Researcher: The target is an Amphi-Trp domain-containing protein from a SAR202 cluster bacterium, possibly just one domain of it, and the binder is a nanobody.

Target sequence: MNTSDSNEKSKVDSEFQKYSLVGSPFKDQLKELDRLIEKTKSGTNIQIETDQENLIAIAPMKAMQGKLKCSISKSETNNWLLKLKIN

Starting nanobody: EVQLVESGGGLVQAGGSLRLFCAASGFPSSYSSAAWLRQAPGKRREWVALIGISGKKGYADSVKDRFTISRDNAKNTVSLQMNSLKPEDTAIYFCARVDEDGGPLWGQGTQVTVSS

Co-folded model of the target and the binder:
């Protein structure tokens, strides 16, 4: 299923649902990542802020296994931003 | 206890090549995914490349077409071939083994320095 469907990519790509896991324990962040990956598979573009370095090692592999695109960038608060969308 | 040991780092001129190796000891993981990450001075650790259990590979855009990750399951090693190196590639490179049911295991890192 195409993540943007239609659409002019610049406008649709700006519609990420934003989540922050900052401050949560790694185990909780990992569980939430798995849940948000499932939500992305349903067609929702998802952005996640994390302060957990261990999540950065895991998220690209989990996205690849779910046939999702994953990009990682630096957040404004000096954490990481994970962006997930359908391939 | 599983330990990951990186090797192959060093000083190289821009445009040159290096091959990094990651050896696992204490157990086997022909069935685990592996990744390379790097940390440049003053920056947070960033993802570079991964190889999944099936052998599927992924790369960060900044290294795509220059870096190649490979795995030898019989020797329980993962390697990263780095070509066309740039000063911006200077960093400590870390190997991580990524198990889906736990957090990653990290090595201690190997320094790569690319001079102009």
């Amino acid at each position: 299923m195409n993540t943007s469907d239609s659409n002019e990519k610049s406008k649709v790509d700006s519609e990420f649902q934003k989540y922050s896991l900052v401050g949560s324990p790694f185990k909780d962040q990992l569980k939430e990542l798995d849940r948000l990956i499932e939500k992305t598979k349903s067609g929702t573009n998802i952005q996640i802020e994390t302060d957990q370095e261990n999540l950065i090692a895991i998220a690209p592999m989990k996205a690849m296994q779910g046939k999702l695109k994953c990009s990682i960038s630096k957040s404004e608060t000096n954490n990481w931003l994970l962006k997930l969308k359908i391939n | 206890e599983v330990q990951l040991v990186e090797s192959g780092g060093g000083l190289v001129q821009a445009g040159g090549s290096l091959r990094l190796f990651c050896a696992a000891s204490g157990f086997p993981s022909s069935y685990s995914s592996a990744a390379w990450l790097r940390q440049a001075p003053g920056k947070r650790r960033e993802w570079v490349a991964l190889i999944g259990i099936s052998g599927k590979k992924g790369y960060a855009d900044s290294v795509k077409d220059r870096f190649t990750i490979s795995r030898d399951n019989a020797k329980n090693t993962v390697s990263l071939q780095m070509n066309s190196l740039k000063p911006e590639d200077t960093a400590i490179y870390f190997c991580a083994r990524v198990d889906e049911d736990g957090g990653p295991l990290w090595g201690q890192g190997t320094q790569v320095t690319v001079s102009s």

How does the nanobody sit on the target?

Modeller: It has no reliably predicted position. All the structures and binding changes here come from a computer model assessing predicted interfaces, and none is measured. Residues are numbered sequentially along each chain, without an antibody scheme. Every mutation is in the nanobody and is compared with the parent sequence, the best design up to that point.

Researcher: What happens with phenylalanine in place of Gly52, in CDR2?

Modeller: Predicted binding is essentially unchanged. The new ring rests against the target's helical Met61, Met64 and Gln65. Methionines suit an aromatic neighbour, but these contacts bring no clear advantage, so Gly52 stays.

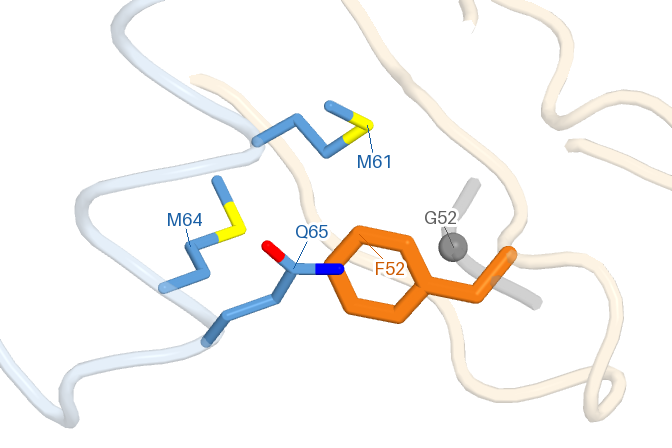
Phenylalanine in place of Gly52 with target Met61, Met64 and Gln65; in close-ups the old side chain is gray, the new one orange and the target's residues blue. These views use one predicted model apiece and draw its polar contacts as dashes; the text goes by what most predictions agree on, which may be fewer bonds.

Researcher: And serine in place of Glu100, in CDR3?

Modeller: It comes out behind in the prediction and is dropped. Serine removes a negative charge and shortens the side chain, but neither version docks convincingly, so contacts cannot explain the loss.

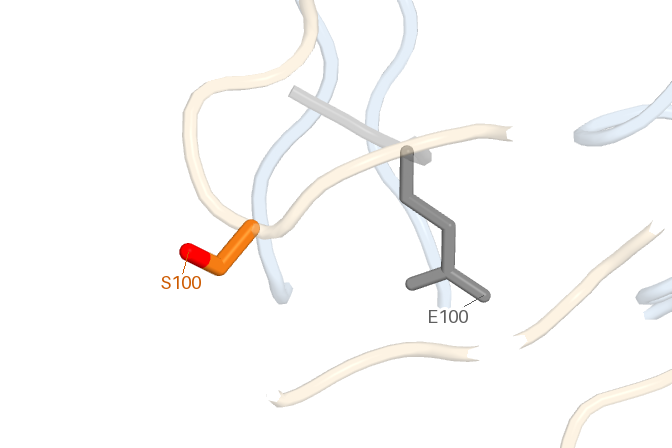
Serine in place of Glu100, with no target residue near enough to draw.

Researcher: What about glutamate in place of Leu50 in CDR2, together with isoleucine in place of Pro104 in CDR3?

Modeller: Predicted binding is reduced, and neither is kept. The placement is uncertain before and after. Trading leucine for a charge could spoil a nonpolar surface, but the two effects cannot be separated.

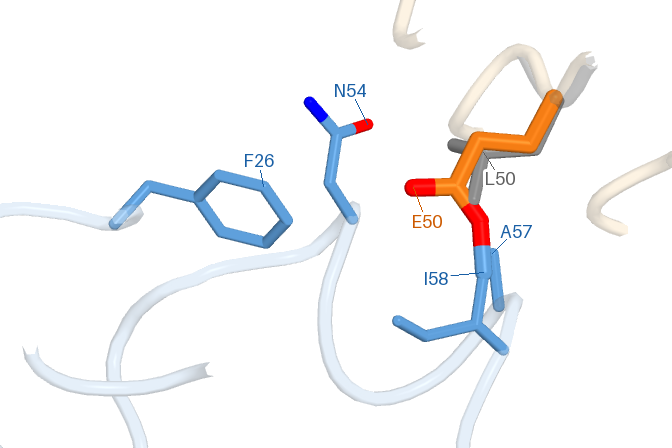
Glutamate in place of Leu50, shown with target Phe26, Asn54, Ala57 and Ile58.

Researcher: How does leucine in place of Ser33, in CDR1, fare?

Modeller: It is predicted to be deleterious, so serine remains. The larger, greasier side chain leaves the binding position unresolved, with no dependable contacts to interpret.

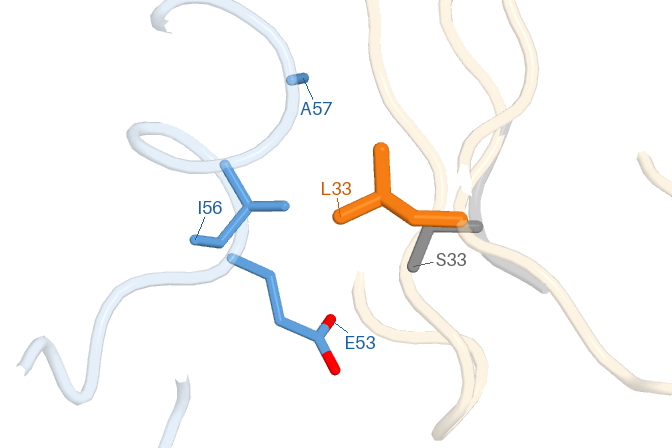
Leucine in place of Ser33, shown with target Glu53, Ile56 and Ala57.

Researcher: What does valine in place of Pro104 do?

Modeller: Predicted binding is improved, and this becomes the parent sequence. Where the proline version had no settled position, Val104 lies against the target's helical Asn54 and Ile58. Its branched hydrocarbon plausibly complements the isoleucine, and removing proline also frees the backbone.

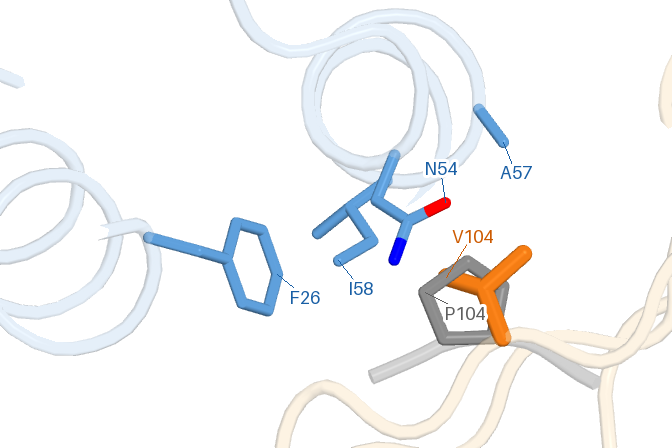
Valine in place of Pro104, with target Phe26, Asn54, Ala57 and Ile58.

Researcher: And phenylalanine in place of Asp101, in CDR3?

Modeller: That is predicted to be neutral and is not adopted. Aspartate only grazes the target's Leu30, and phenylalanine does the same. The position seems too peripheral for a ring to bury much surface.

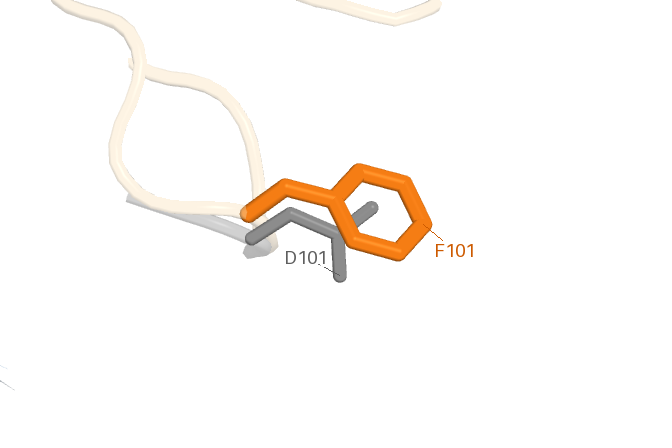
Phenylalanine in place of Asp101, with no target residue close enough to show.

Researcher: Suppose we have isoleucine in place of Gly58 in CDR2, and leucine in place of Ala96 at the base of CDR3?

Modeller: The pair comes out far behind in the prediction and is discarded. In the parent sequence, Gly58 brushes the target's Met64 and Ala96 its Ala57. With both enlarged, the nanobody has no dependable placement. Crowding is plausible, though either mutation could be responsible.

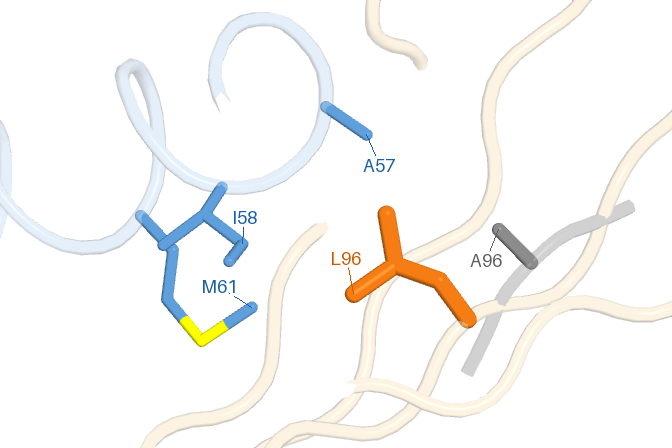
Leucine in place of Ala96, with target Ala57, Ile58 and Met61.

Researcher: What about threonine in place of Val104?

Modeller: Predicted binding is reduced, so valine stays. Its packing against the target's Asn54 and Ile58 gives way to an uncertain binding position. Threonine has nearly the same shape, with a hydroxyl replacing a methyl, which suggests that nonpolar character matters here.

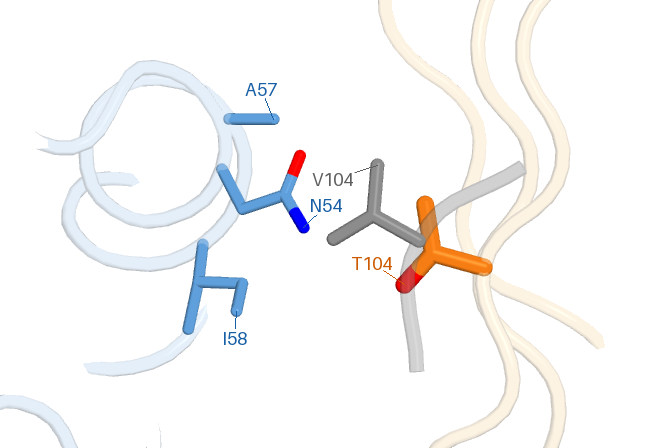
Threonine in place of Val104, overlaid on the parent's pose with target Asn54, Ala57 and Ile58.

Researcher: And leucine in place of Ser29, in CDR1?

Modeller: Predicted binding is greatly improved, giving a new parent sequence. Neither residue keeps a consistent contact with the target. Elsewhere, though, the nanobody's Ser33 now packs against target Met61, and its framework Leu37 against target Ala57. The effect is probably indirect, perhaps through the shape of CDR1.

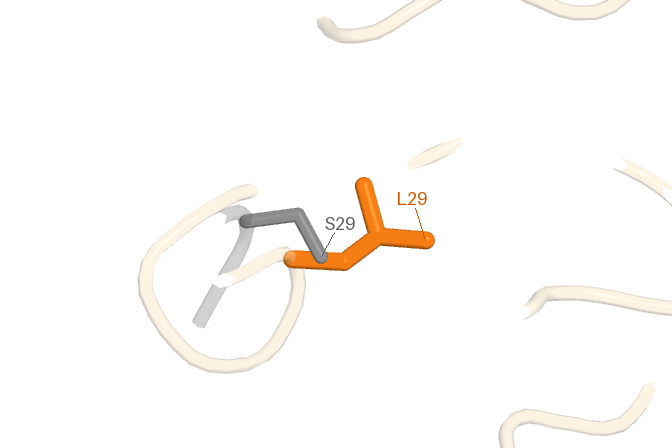
Leucine in place of Ser29, with no target residue within drawing range.

Researcher: How about valine in place of Asp101 with aspartate in place of Val104?

Modeller: Together they are predicted to be strongly deleterious, and both are rejected. Asp101 was skimming the target's Leu30, while Val104 nestled against its Asn54, Ala57 and Ile58; the variant has no reliable placement. Burying a charge at 104 is the likelier cause, given the threonine result, but this trial does not isolate it.

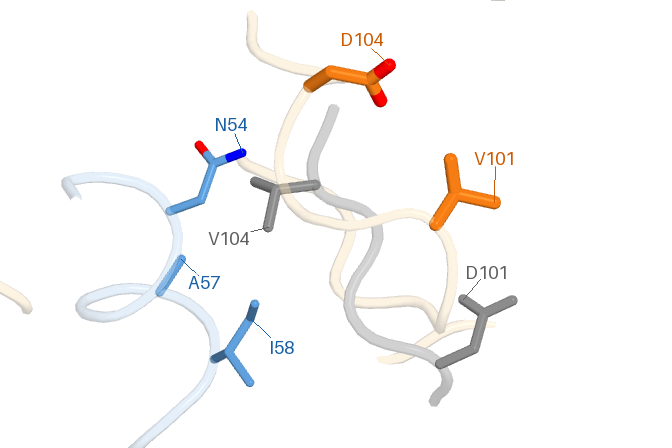
Aspartate in place of Val104 and valine in place of Asp101, overlaid on the parent's pose with target Asn54, Ala57 and Ile58.

Researcher: What does tryptophan in place of Gly102, in CDR3, give?

Modeller: It comes out behind in the prediction, so glycine is retained. Gly102 lightly touches the target's Phe26, Leu30 and Ile58, whereas tryptophan holds no lasting contact. Those hydrophobic residues would suit a ring chemically, but the loop may be unable to present one to them.

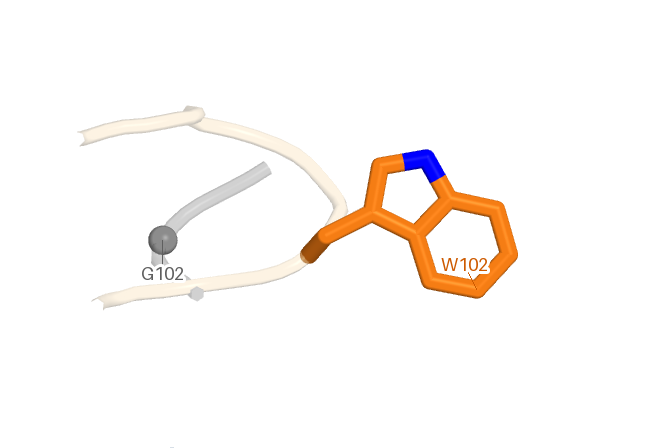
Tryptophan in place of Gly102, with no target residue near enough to draw.

Researcher: What about valine in place of Ala34 in CDR1, combined with serine in place of Glu100?

Modeller: This pair is predicted to be beneficial and is carried forward. Position 34 has no consistent target contact either way. Glu100 only brushed the target's Met61, Lys62 and Gln65, while Ser100 makes a backbone hydrogen bond to Lys62. The nanobody's Val104 loses its packing on target Ala57. The new bond may help, but this serine was unfavorable alone in the starting design, so the gain could depend on Val34 or on the mutations kept since.

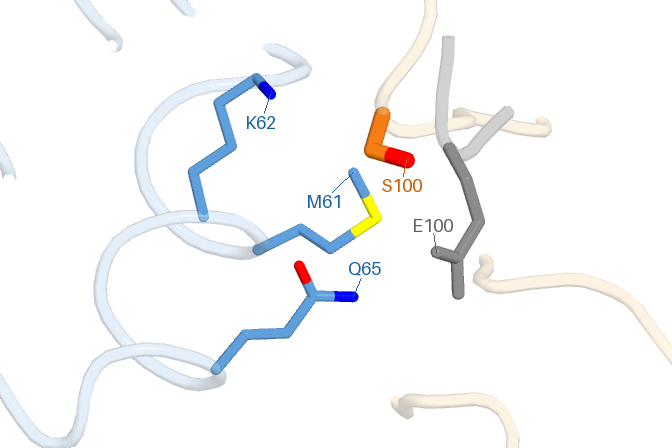
Serine in place of Glu100, with target Met61, Lys62 and Gln65.

Researcher: And aspartate in place of Gly58?

Modeller: It comes out ahead in the prediction and joins the parent sequence. Like glycine, aspartate only just reaches the target's Met64, and the nanobody's Arg44 stops packing against target Asn79. The contacts do not account for the gain.

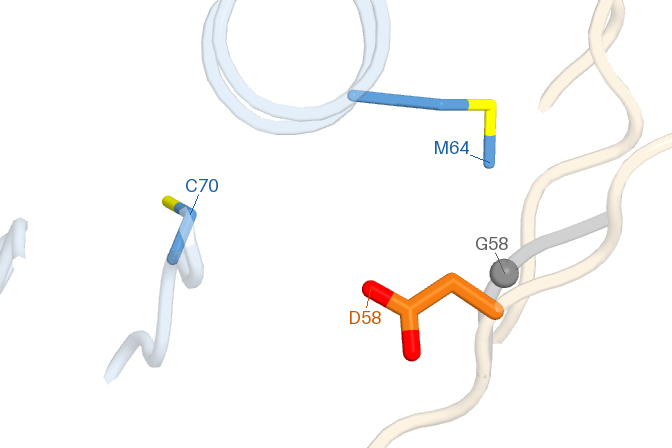
Aspartate in place of Gly58, with target Met64 and Cys70.

Researcher: What happens with glycine in place of Leu50 and glutamine in place of Asp101?

Modeller: Predicted binding is reduced, and the parent sequence stands. Leu50 packs against the target's Pro60, Met61 and Met64, while glycine merely skims the methionines. Position 101 still grazes target Leu30. The nanobody's Trp47 gains packing on target Ala57 and Met61, but its Val98 loses Met61 and its Ser100 loses the bond to Lys62. Removing leucine probably leaves a gap that shifts the interface, although glutamine may contribute.

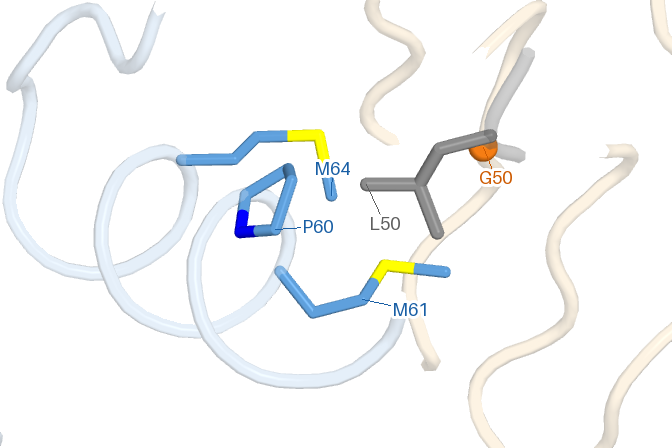
Glycine in place of Leu50, with target Pro60, Met61 and Met64.

Researcher: And tyrosine in place of Leu50, with phenylalanine in place of Val98 in CDR3?

Modeller: Predicted binding is sharply reduced, so neither is kept. Leu50 was seated on the target's Pro60, Met61 and Met64, and Val98 on its Ala57, Ile58 and Met61. With the rings, no convincing placement remains. One or both may be too bulky for this closely packed helical surface.

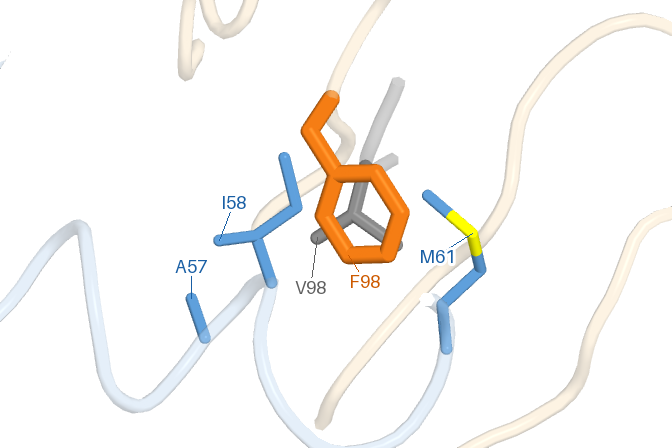
Phenylalanine in place of Val98, with target Ala57, Ile58 and Met61.

Researcher: What about glycine in place of Ser100 plus tyrosine in place of Gly102?

Modeller: The combination is predicted to be roughly neutral and is set aside. Gly100 trades the bond to target Lys62 for glancing contacts with Leu30, Ile58, Met61 and Lys62. Tyr102 gives up glycine's light touch on target Phe26, Leu30 and Ile58. Either that bond is dispensable or the mutations offset each other.

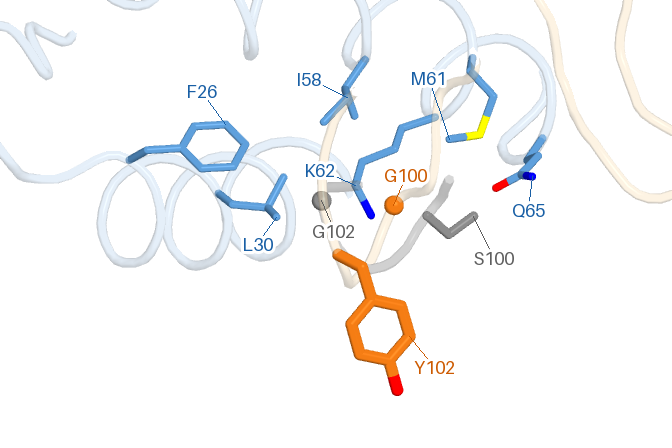
Glycine in place of Ser100 and tyrosine in place of Gly102, with target Phe26, Leu30, Ile58, Met61, Lys62 and Gln65.

Researcher: And alanine in place of Gly52 with aspartate in place of Lys56, both in CDR2?

Modeller: Predicted binding is improved, and both are kept. Position 52 still just touches the target's Met64, and Asp56 packs against it as lysine did, so contacts offer no explanation. Alanine might stiffen the loop, or the charge reversal might suit this lysine-rich target, but neither mutation can be credited separately.

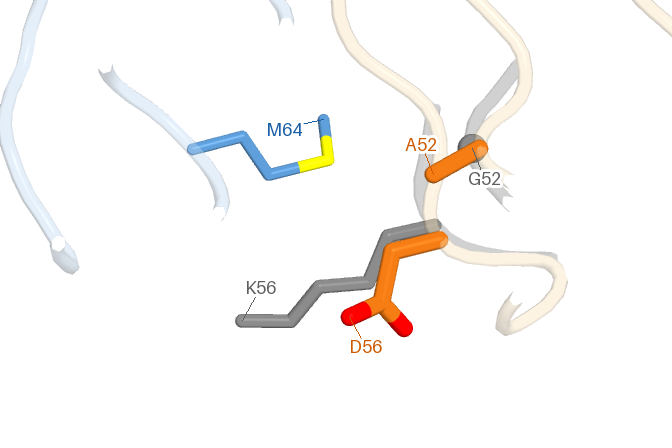
Aspartate in place of Lys56 and alanine in place of Gly52, with target Met64.

Researcher: Which design is best overall?

Modeller: That last one, which carries Leu29, Val34, Ala52, Asp56, Asp58, Ser100 and Val104. It comes out far ahead of the start in the prediction, with a confidently modelled interface.

Final nanobody: EVQLVESGGGLVQAGGSLRLFCAASGFPLSYSSVAWLRQAPGKRREWVALIAISGDKDYADSVKDRFTISRDNAKNTVSLQMNSLKPEDTAIYFCARVDSDGGVLWGQGTQVTVSS

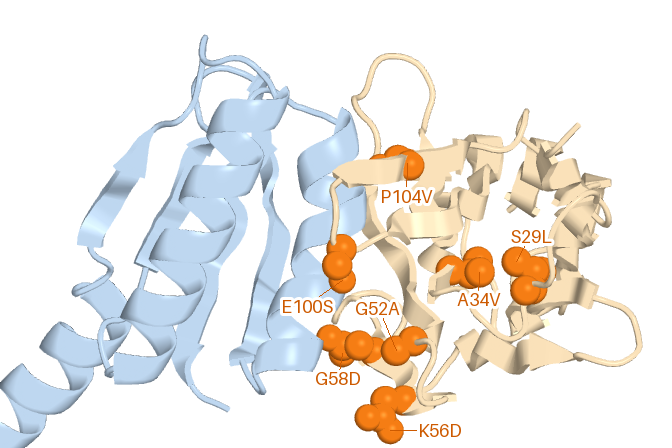
The final complex, with the target pale blue, the nanobody pale orange and side chains that differ from the start as orange spheres.

Researcher: So what does this target want from a binder?

Modeller: The predictions favor moderately sized nonpolar side chains against the target's helical stretch from Glu53 to Gln65. The nanobody's Leu50 covers Pro60, Met61 and Met64, its Val98 covers Ala57, Ile58 and Met61, and its Val104 meets Asn54 and Ile58. Its small Ser33 also rests on Met61, and its Asp56 on Met64.

The framework, never mutated here, supplies much of the rest. Its Leu37 packs against target Ile56 and Ala57, Trp47 against Pro60 and Ile72, and Trp106 against Glu53 and Ala57, with a hydrogen bond to Asn54. Its Arg45 forms a salt bridge with target Glu53 and a backbone hydrogen bond to Trp80, while Arg44 packs against Trp80 and hydrogen-bonds to Asn79 and the Asn78 backbone. In CDR3, Ser100 hydrogen-bonds to target Lys62 and Gln65.

Beyond the close contacts, the predictions favor leucine at nanobody position 29 and aspartate at 58. They disfavor a polar residue at 104, leucine at 33 and tryptophan at 102. On the weaker evidence of paired mutations, they also argue against replacing Leu50 or adding bulk at 96 and 98.